Client: The surface my antibody Fv covers is a patch of helices and connecting loops on an HRDC domain-containing protein from the Chryseobacterium group.

The target sequence is MKVKVFQIRISEEFLTADQNAINDFLEENDVMNTNSKLIEDEMNYWSVLISYQEKKSKPVSSKAVPISEEELSEEEMIIYNKLKDWRSEKAKESQLPAYIIFHNAHLLSIAKQKPSNLEDLEQINGLGKSKTEKYGTEIIEVLENA

The starting Fv is VH: EVQLVESGGGLIQPGGSLRLSCVVSGFTISKDDISWIRQAPGKGLEWVSVIDPDGKAWYADSVKGRFTISRDSSQNTLYLQMNSLRAEDTAVYYCARQDMGLNAWGQGTLVTVSS VL: DIQMTQSPSPLSASVGDRVTITCQASQDIDDYLNWYQQKPGKAPKLLIHDADILQAGVPSRFSGSGSGTDFTFTISSLQPEDIATYYCQQESGLELTFGGGTKVEIK

In silico complex, binder last:
Amino acid sequence: MKVKVFQIRISEEFLTADQNAINDFLEENDVMNTNSKLIEDEMNYWSVLISYQEKKSKPVSSKAVPISEEELSEEEMIIYNKLKDWRSEKAKESQLPAYIIFHNAHLLSIAKQKPSNLEDLEQINGLGKSKTEKYGTEIIEVLENA
Amino acid sequence: EVQLVESGGGLIQPGGSLRLSCVVSGFTISKDDISWIRQAPGKGLEWVSVIDPDGKAWYADSVKGRFTISRDSSQNTLYLQMNSLRAEDTAVYYCARQDMGLNAWGQGTLVTVSS
Amino acid sequence: DIQMTQSPSPLSASVGDRVTITCQASQDIDDYLNWYQQKPGKAPKLLIHDADILQAGVPSRFSGSGSGTDFTFTISSLQPEDIATYYCQQESGLELTFGGGTKVEIK
Repeated sequence: MKVKVFQIRISEEFLTADQNAINDFLEENDVMNTNSKLIEDEMNYWSVLISYQEKKSKPVSSKAVPISEEELSEEEMIIYNKLKDWRSEKAKESQLPAYIIFHNAHLLSIAKQKPSNLEDLEQINGLGKSKTEKYGTEIIEVLENA
Repeated sequence: EVQLVESGGGLIQPGGSLRLSCVVSGFTISKDDISWIRQAPGKGLEWVSVIDPDGKAWYADSVKGRFTISRDSSQNTLYLQMNSLRAEDTAVYYCARQDMGLNAWGQGTLVTVSS
Repeated sequence: DIQMTQSPSPLSASVGDRVTITCQASQDIDDYLNWYQQKPGKAPKLLIHDADILQAGVPSRFSGSGSGTDFTFTISSLQPEDIATYYCQQESGLELTFGGGTKVEIK
């Protein structure tokens, strides 16, 4: 459990910006409790104490260093090439460019992280629910058969 | 560092032909999707063509049949062959790498089609 | 192909203002929408991909939101160096169509 204090200044200059800051924080974290008090001073403001936990979302390490093809191990390269072959076949079936299926960056991340299920696959940055729902089962099968 | 440098633009009469080149460094041209994007003077951006890693090409309807995208992997160079040029093809032409958006762009080359 | 309608265009605002640009797609494009900044005489620069993911090195005052057909690009506090034309662009369909652009100027 962590805590953070916000000040929401009541003025035309600052109110909107201060509200946006706390609202962004509320969206990014699991809030357990809030306490607020109006502080009367030269400029009035709400002092807001928030008790929270950070959401379990994207692994930070998956985005800390850009992944290039040259950074793949021999095993990871084999997986990446199988994923590219799968993408090429899917693109032919759909009569669409390969990038509409997946970008190279997606396939590099999949080869590196080797997600074992749809939940893990969905956590890879840039995939989201739509591509996971459409292609996720096939991707997991490619990884299992590699 | 990723760099793309366009060349081959110039003044041409309607019905003429030009070939644009895009020399790429910092990545291998045959491994990424690479697009041509154009911008008429004072106007917005318009996608023109893309070539994918398998060498397959797609075109905007406005240029289909007149333009051909190709590449030479040994020279790490992308080409756009433009035939039967029209006044409405006048634009700055950019090449750009496409990988979760158009994330690297050249500085463009101007093509002017005028009598 | 998928049409992208962008508004407002143009837009004048003061330094420090919150600037909001909207983009509407003619059909559902999920979150496959990118935002670009183009300064005069320069090539476009990718700021945001997949509706809300900032490119590395892009200041945090820039943000994006939306899915489906309605998307919003926001500059939380306009700075002088943000004078540019901003474009949305979809990556859902075969043709990568762009919005018409929003030229942002300082009053």

Consultant: The structures and binding effects I describe are model predictions, so experiments might show something different. H: and L: mark the binder's heavy and light chains, target residues have no prefix, and numbering is sequential along each chain. Each variant is made from, and compared with, the best design so far, called the template.

Client: L:Gly93 in CDR-L3 only grazes Tyr99 and Ile100. Does L:G93D leave binding intact?

Consultant: Yes, predicted binding is essentially untouched. Aspartate grazes the same pair, and the template stays.

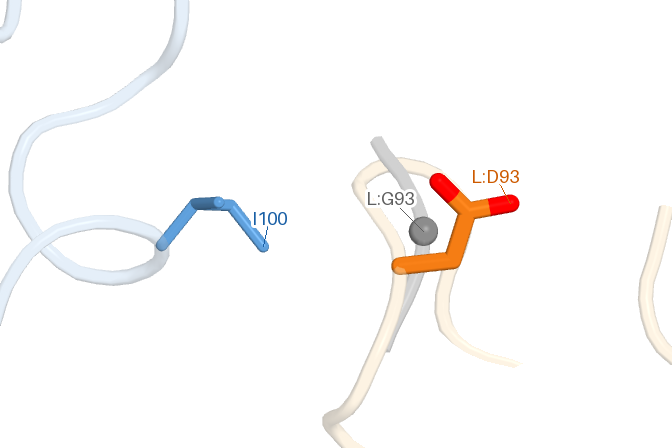
L:G93D beside Ile100, with the old side chain gray, the new one orange and the target blue. In every panel, a dashed line is a polar contact in that particular model; a bond that most other predictions lack is treated as absent in the text.

Client: H:Asp99 in CDR-H3 rests against Ala105 and hydrogen-bonds to its backbone. Does the H:D99T variant bind less well?

Consultant: No, it is predicted to bind about as well, and the template is unchanged. Threonine only brushes Asn104, and the pose shifts, losing hydrogen bonds to Asn104 and Ser88 and packing against His103. The contacts don't explain why this costs so little.

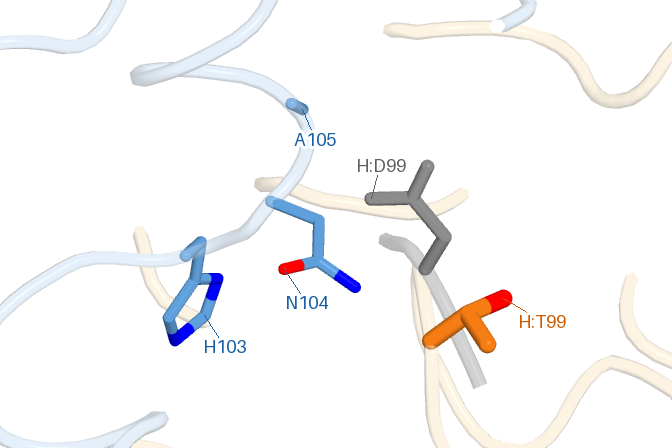
H:D99T with His103, Asn104 and Ala105.

Client: H:Lys56 in CDR-H2 just reaches Lys92. Is H:K56R likely to reinforce the interaction?

Consultant: Yes, the prediction is stronger binding, and this becomes the template. Arginine lies against Ala91 and Lys92 and hydrogen-bonds to the backbones of Ala91 and Leu96. Its branched guanidinium probably reaches carbonyls that lysine misses. H:Asp33 and H:Asp52 also gain bonds to the backbones of Tyr99 and Ala98, respectively.

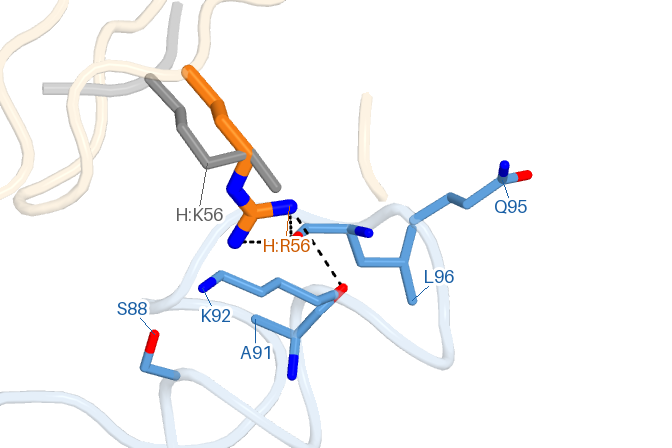
H:K56R with Ala91, Lys92 and Leu96.

Client: L:Ser92 in CDR-L3 has marginal contact with Ile100. Does L:S92V make the binder stick better?

Consultant: No, computed binding stays roughly where it was. Valine engages Ile100 no more than serine does, and is not kept.

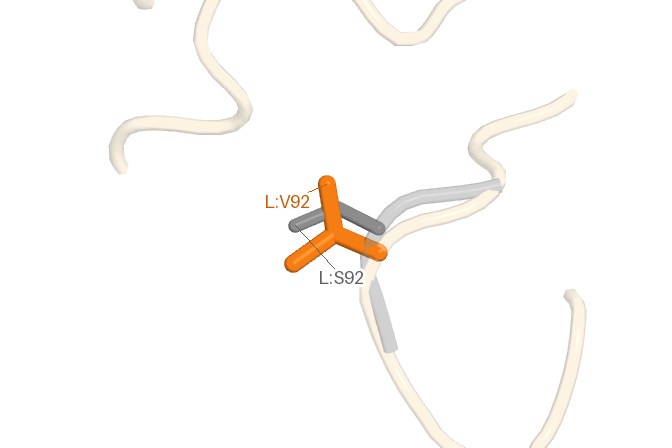
L:S92V, with the old binder laid onto the new pose and no target residue close enough to draw.

Client: H:Val50 in CDR-H2 sits against Tyr99. Following H:V50S, how does the binder compare with the template?

Consultant: It is expected to bind comparably. Serine makes no lasting contact, and neighbouring packing against Pro97 and Lys92 lapses, so these contacts seem dispensable here. Valine stays.

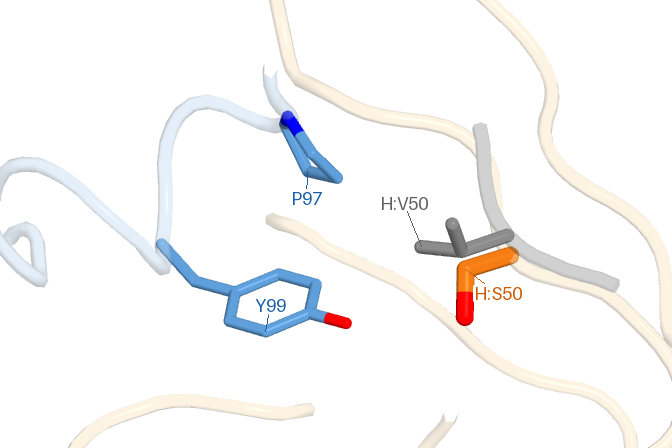
H:V50S with Pro97 and Tyr99.

Client: H:Lys31 in CDR-H1 forms a salt bridge with Glu69 and bonds through its backbone to Asn104, while L:Gly93 skims Tyr99 and Ile100. Do H:K31Y and L:G93Y together leave binding intact?

Consultant: Yes, modelled binding is essentially unchanged, and neither is adopted. H:Tyr31 keeps the backbone bond, and L:Tyr93 still only skims the target. The salt bridge and the bond from H:Arg56 to Ala91 go, suggesting neither is essential, though the substitutions could offset each other.

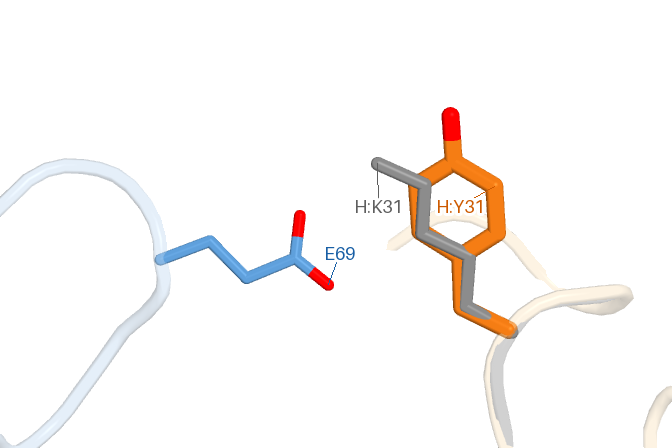
H:K31Y near Glu69, with the old binder laid onto the new pose.

Client: H:Gly101 in CDR-H3 lightly contacts His103. Does the H:G101R variant bind less well than the template?

Consultant: Yes, less well in the prediction, so glycine remains. Arginine meets Ala105 and hydrogen-bonds to Ser109, but the pose shifts and CDR-H2 loses packing against Pro97 and Lys92. Making room for a long side chain probably unsettles the fit elsewhere.

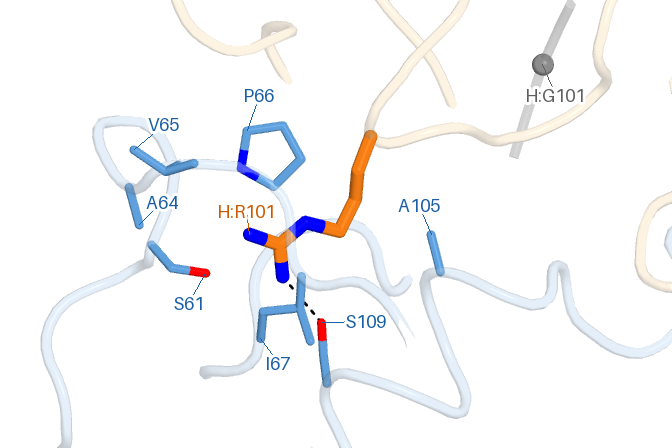
H:G101R with Pro66, Ala105 and Ser109, the old binder laid onto the new pose.

Client: H:Pro53 in CDR-H2 rests on Ala98. Is H:P53L likely to reinforce the interaction?

Consultant: No, it is predicted to undermine it, and is dropped. Leucine contacts both Ala98 and Arg87, but H:Asp33 loses its bond to the Tyr99 backbone and H:Arg56 leaves Lys92. Compact, rigid proline may position its neighbours better.

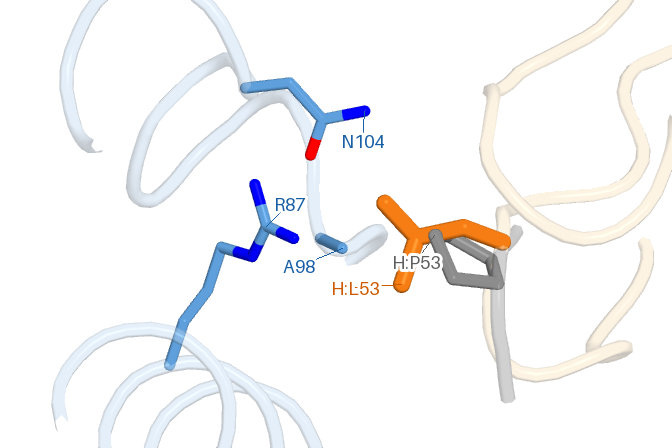
H:P53L with Arg87, Ala98 and Asn104.

Client: L:Tyr32 in CDR-L1 bonds to the Leu127 backbone and lies along Lys131. Does L:Y32N make the binder stick better?

Consultant: No, predicted binding stays about level, so the template stands. Asparagine hardly reaches Lys131, which suggests the tyrosine's contacts contribute little.

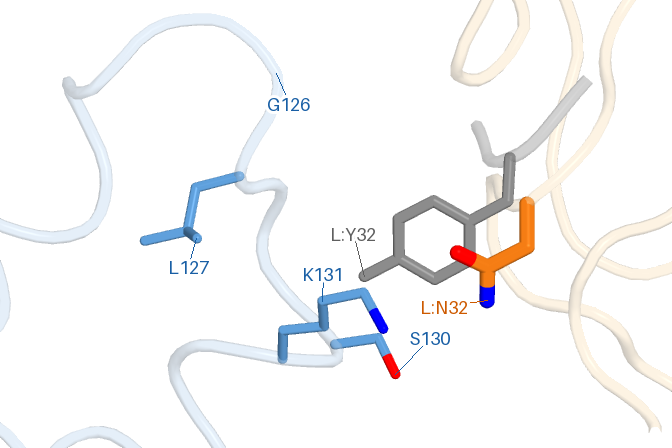
L:Y32N with Gly126, Leu127, Ser130 and Lys131.

Client: L:Ser92 still just brushes Ile100. Following L:S92P, how does the binder compare?

Consultant: It is predicted to bind better and becomes the template. Proline also just brushes Ile100. Elsewhere, H:Asp33 gains a bond to the Ala98 backbone, while H:Asp99 loses packing with Ala105 and L:Glu91 with Tyr99. The contacts offer no clear explanation. Since valine makes no difference here, proline's restraint of the loop backbone may be what helps.

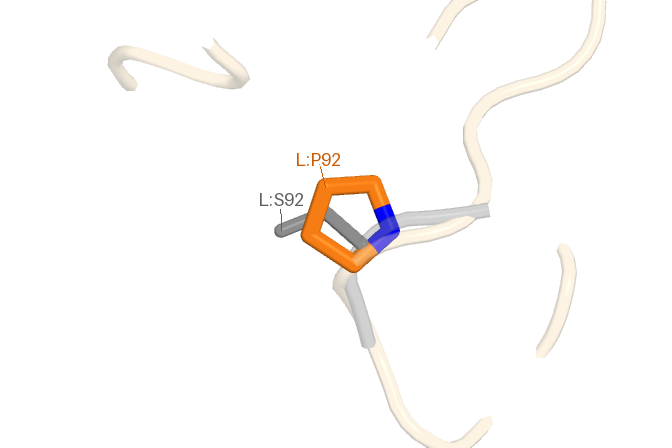
L:S92P, with no target residue near enough to show.

Client: H:Asp32 in CDR-H1 hydrogen-bonds to Asn104. H:Met100 in CDR-H3 nestles among His103, Ala105 and His106, its backbone bonding to His103. Do H:D32N and H:M100L leave binding intact?

Consultant: Yes, and they improve predicted binding, so both enter the template. Each new residue keeps its predecessor's contacts. Leucine may fill the site with less flexibility to lose, and neutral asparagine may shed water more easily, but neither can be credited separately.

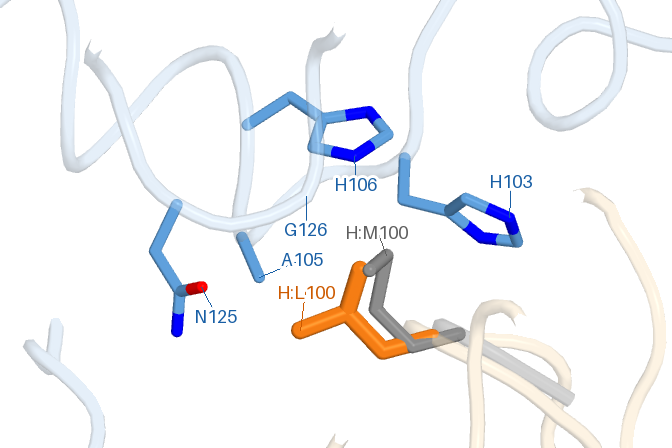
H:M100L with His103, Ala105 and His106.

Client: L:Ala56 in CDR-L2 has no consistent contact with the target. Does the L:A56S variant bind less well?

Consultant: No, it should bind just as well, by the prediction. Serine is equally uninvolved and is not carried forward.

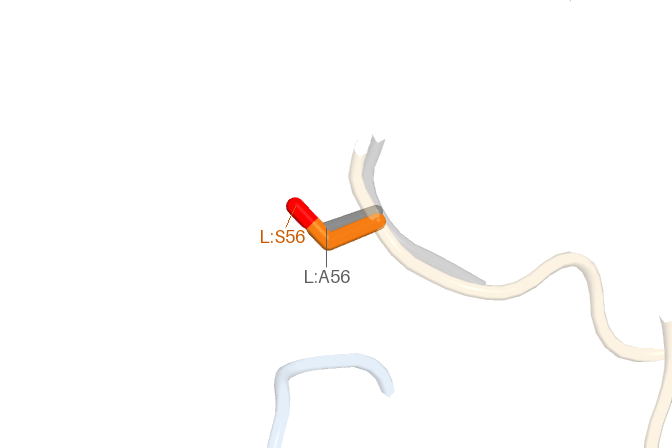
L:A56S, with the old binder laid onto the new pose and no target residue within drawing range.

Client: H:Asp33 in CDR-H1 presses against Ala98 and Tyr99 and bonds to both backbones. L:Tyr32 now contacts Ser130 and Lys131 and bonds to the backbones of Leu127 and Lys131. Are H:D33M and L:Y32D likely to reinforce the interaction?

Consultant: No, they are expected to undermine it severely, and both are discarded. Methionine keeps the packing without the hydrogen bonds, L:Asp32 makes no stable contact, and H:Asp52 and H:Pro53 lose their hold on the Pro97–Ala98 stretch. With asparagine tolerated in place of L:Tyr32, I suspect H:D33M, but the new light-chain charge could also matter.

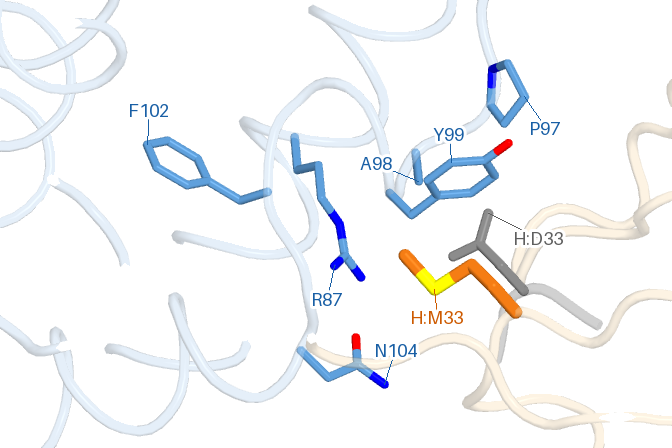
H:D33M with Pro97, Ala98 and Tyr99.

Client: H:Arg56 lies against Ala91 and bonds to the Leu96 backbone. H:Leu100 sits among His103, Ala105 and His106, its backbone bonding to His103. Do H:R56Y and H:L100W make the binder stick better?

Consultant: No, they make computed binding far worse, and neither is kept. Tyrosine only grazes Lys92. Tryptophan contacts Pro66, His103 and Ala105 but gives up His106 and the backbone bond, and bonds elsewhere to Ala98 and Leu127 disappear. The rings may fit poorly, though this variant cannot apportion the loss.

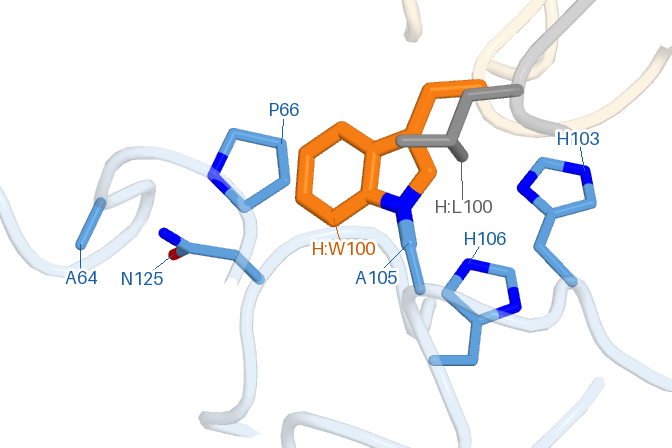
H:L100W with Pro66, His103, Ala105 and His106.

Client: H:Asp52 in CDR-H2 touches Pro97 and bonds to the Ala98 backbone. Following H:D52N, how does the binder compare?

Consultant: It is predicted to bind far worse, so aspartate stays. Asparagine merely skims Leu96, Pro97 and Ala98, while H:Asp33 loses Ala98 and H:Val50 loses Pro97. Ala98 begins a short helix, where exposed backbone NH groups typically welcome a negative charge. A neutral amide probably cannot replace that, despite its similar shape.

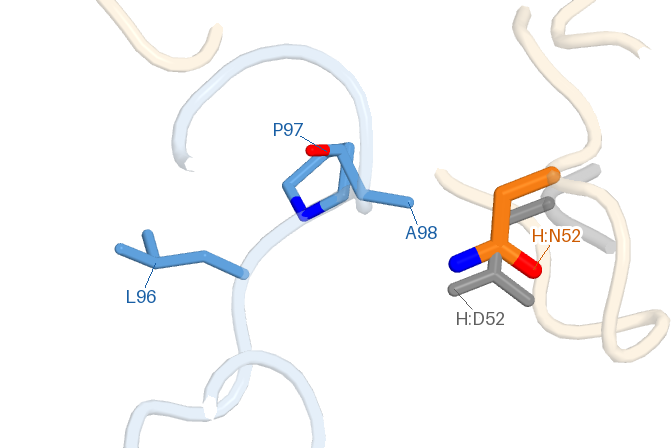
H:D52N with Leu96, Pro97 and Ala98.

Client: L:Gly93, now next to a proline, still grazes Tyr99 and Ile100. Does L:G93D leave binding intact on this template?

Consultant: Yes, predicted binding is essentially untouched, and the template stays. Aspartate just brushes Ile100, and L:Tyr32 loses its bond to Leu127 at no apparent cost.

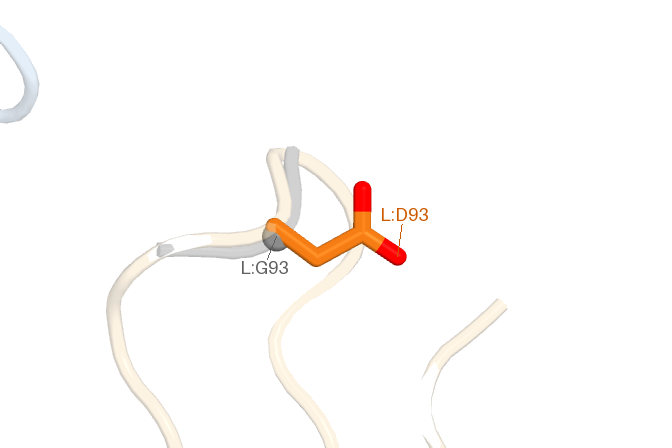
L:G93D, with the old binder laid onto the new pose and no target residue close enough to appear.

Client: Given the contacts of H:Arg56 with Ala91 and the Leu96 backbone, does a variant with H:R56Y alone bind less well?

Consultant: Yes, it is predicted to bind less well, so arginine remains. Tyrosine finds no lasting contact, probably because its stiff ring cannot follow arginine's path to the backbone. The loss is smaller than with H:L100W included, suggesting tryptophan adds harm of its own.

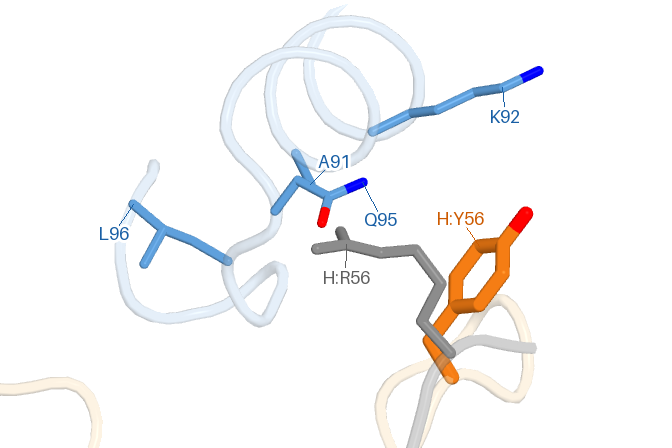
H:R56Y with Ala91, Lys92, Gln95 and Leu96.

Client: Which design is best overall?

Consultant: The one carrying H:D32N, H:K56R, H:M100L and L:S92P. It is predicted to bind far better than the start, with a confidently modelled interface.

Its sequence is VH: EVQLVESGGGLIQPGGSLRLSCVVSGFTISKNDISWIRQAPGKGLEWVSVIDPDGRAWYADSVKGRFTISRDSSQNTLYLQMNSLRAEDTAVYYCARQDLGLNAWGQGTLVTVSS VL: DIQMTQSPSPLSASVGDRVTITCQASQDIDDYLNWYQQKPGKAPKLLIHDADILQAGVPSRFSGSGSGTDFTFTISSLQPEDIATYYCQQEPGLELTFGGGTKVEIK

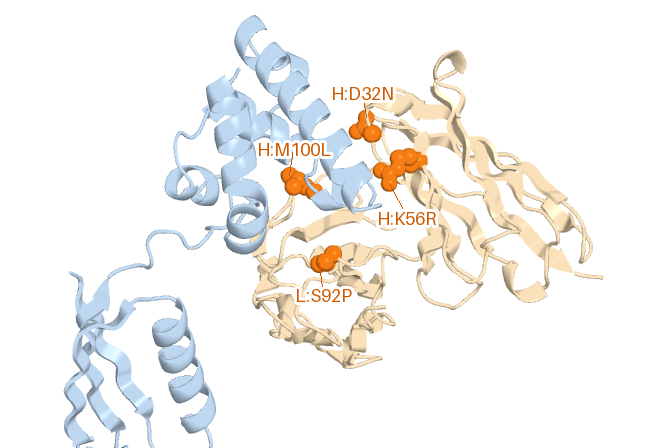
The whole final complex, with the target pale blue, the binder pale orange and side chains that differ from the start as orange spheres.

Client: What does this target want from a binder?

Consultant: The predictions favor heavy-chain side chains that satisfy the target's exposed backbone from Leu96 to Tyr99. That means a long hydrogen-bond donor at H:Arg56 and a carboxylate at H:Asp52, probably at H:Asp33 too. Around His103 to His106, they favor medium-sized, hydrophobic H:Leu100 together with neutral, polar H:Asn32. They also favor H:Pro53, L:Pro92 and small H:Gly101, apparently for loop shape and fit.

Avoid neutralizing H:Asp52, putting tyrosine in place of H:Arg56, or adding bulk at H:Pro53, H:Gly101 and probably H:Leu100, where new contacts come at the expense of existing ones. Pairing H:D33M with L:Y32D is also strongly disfavored. H:Lys31, H:Val50, H:Asp99, L:Ala56 and L:Gly93 accept the substitutions tried with little predicted change, so there is latitude at those positions while the backbone-binding core is preserved.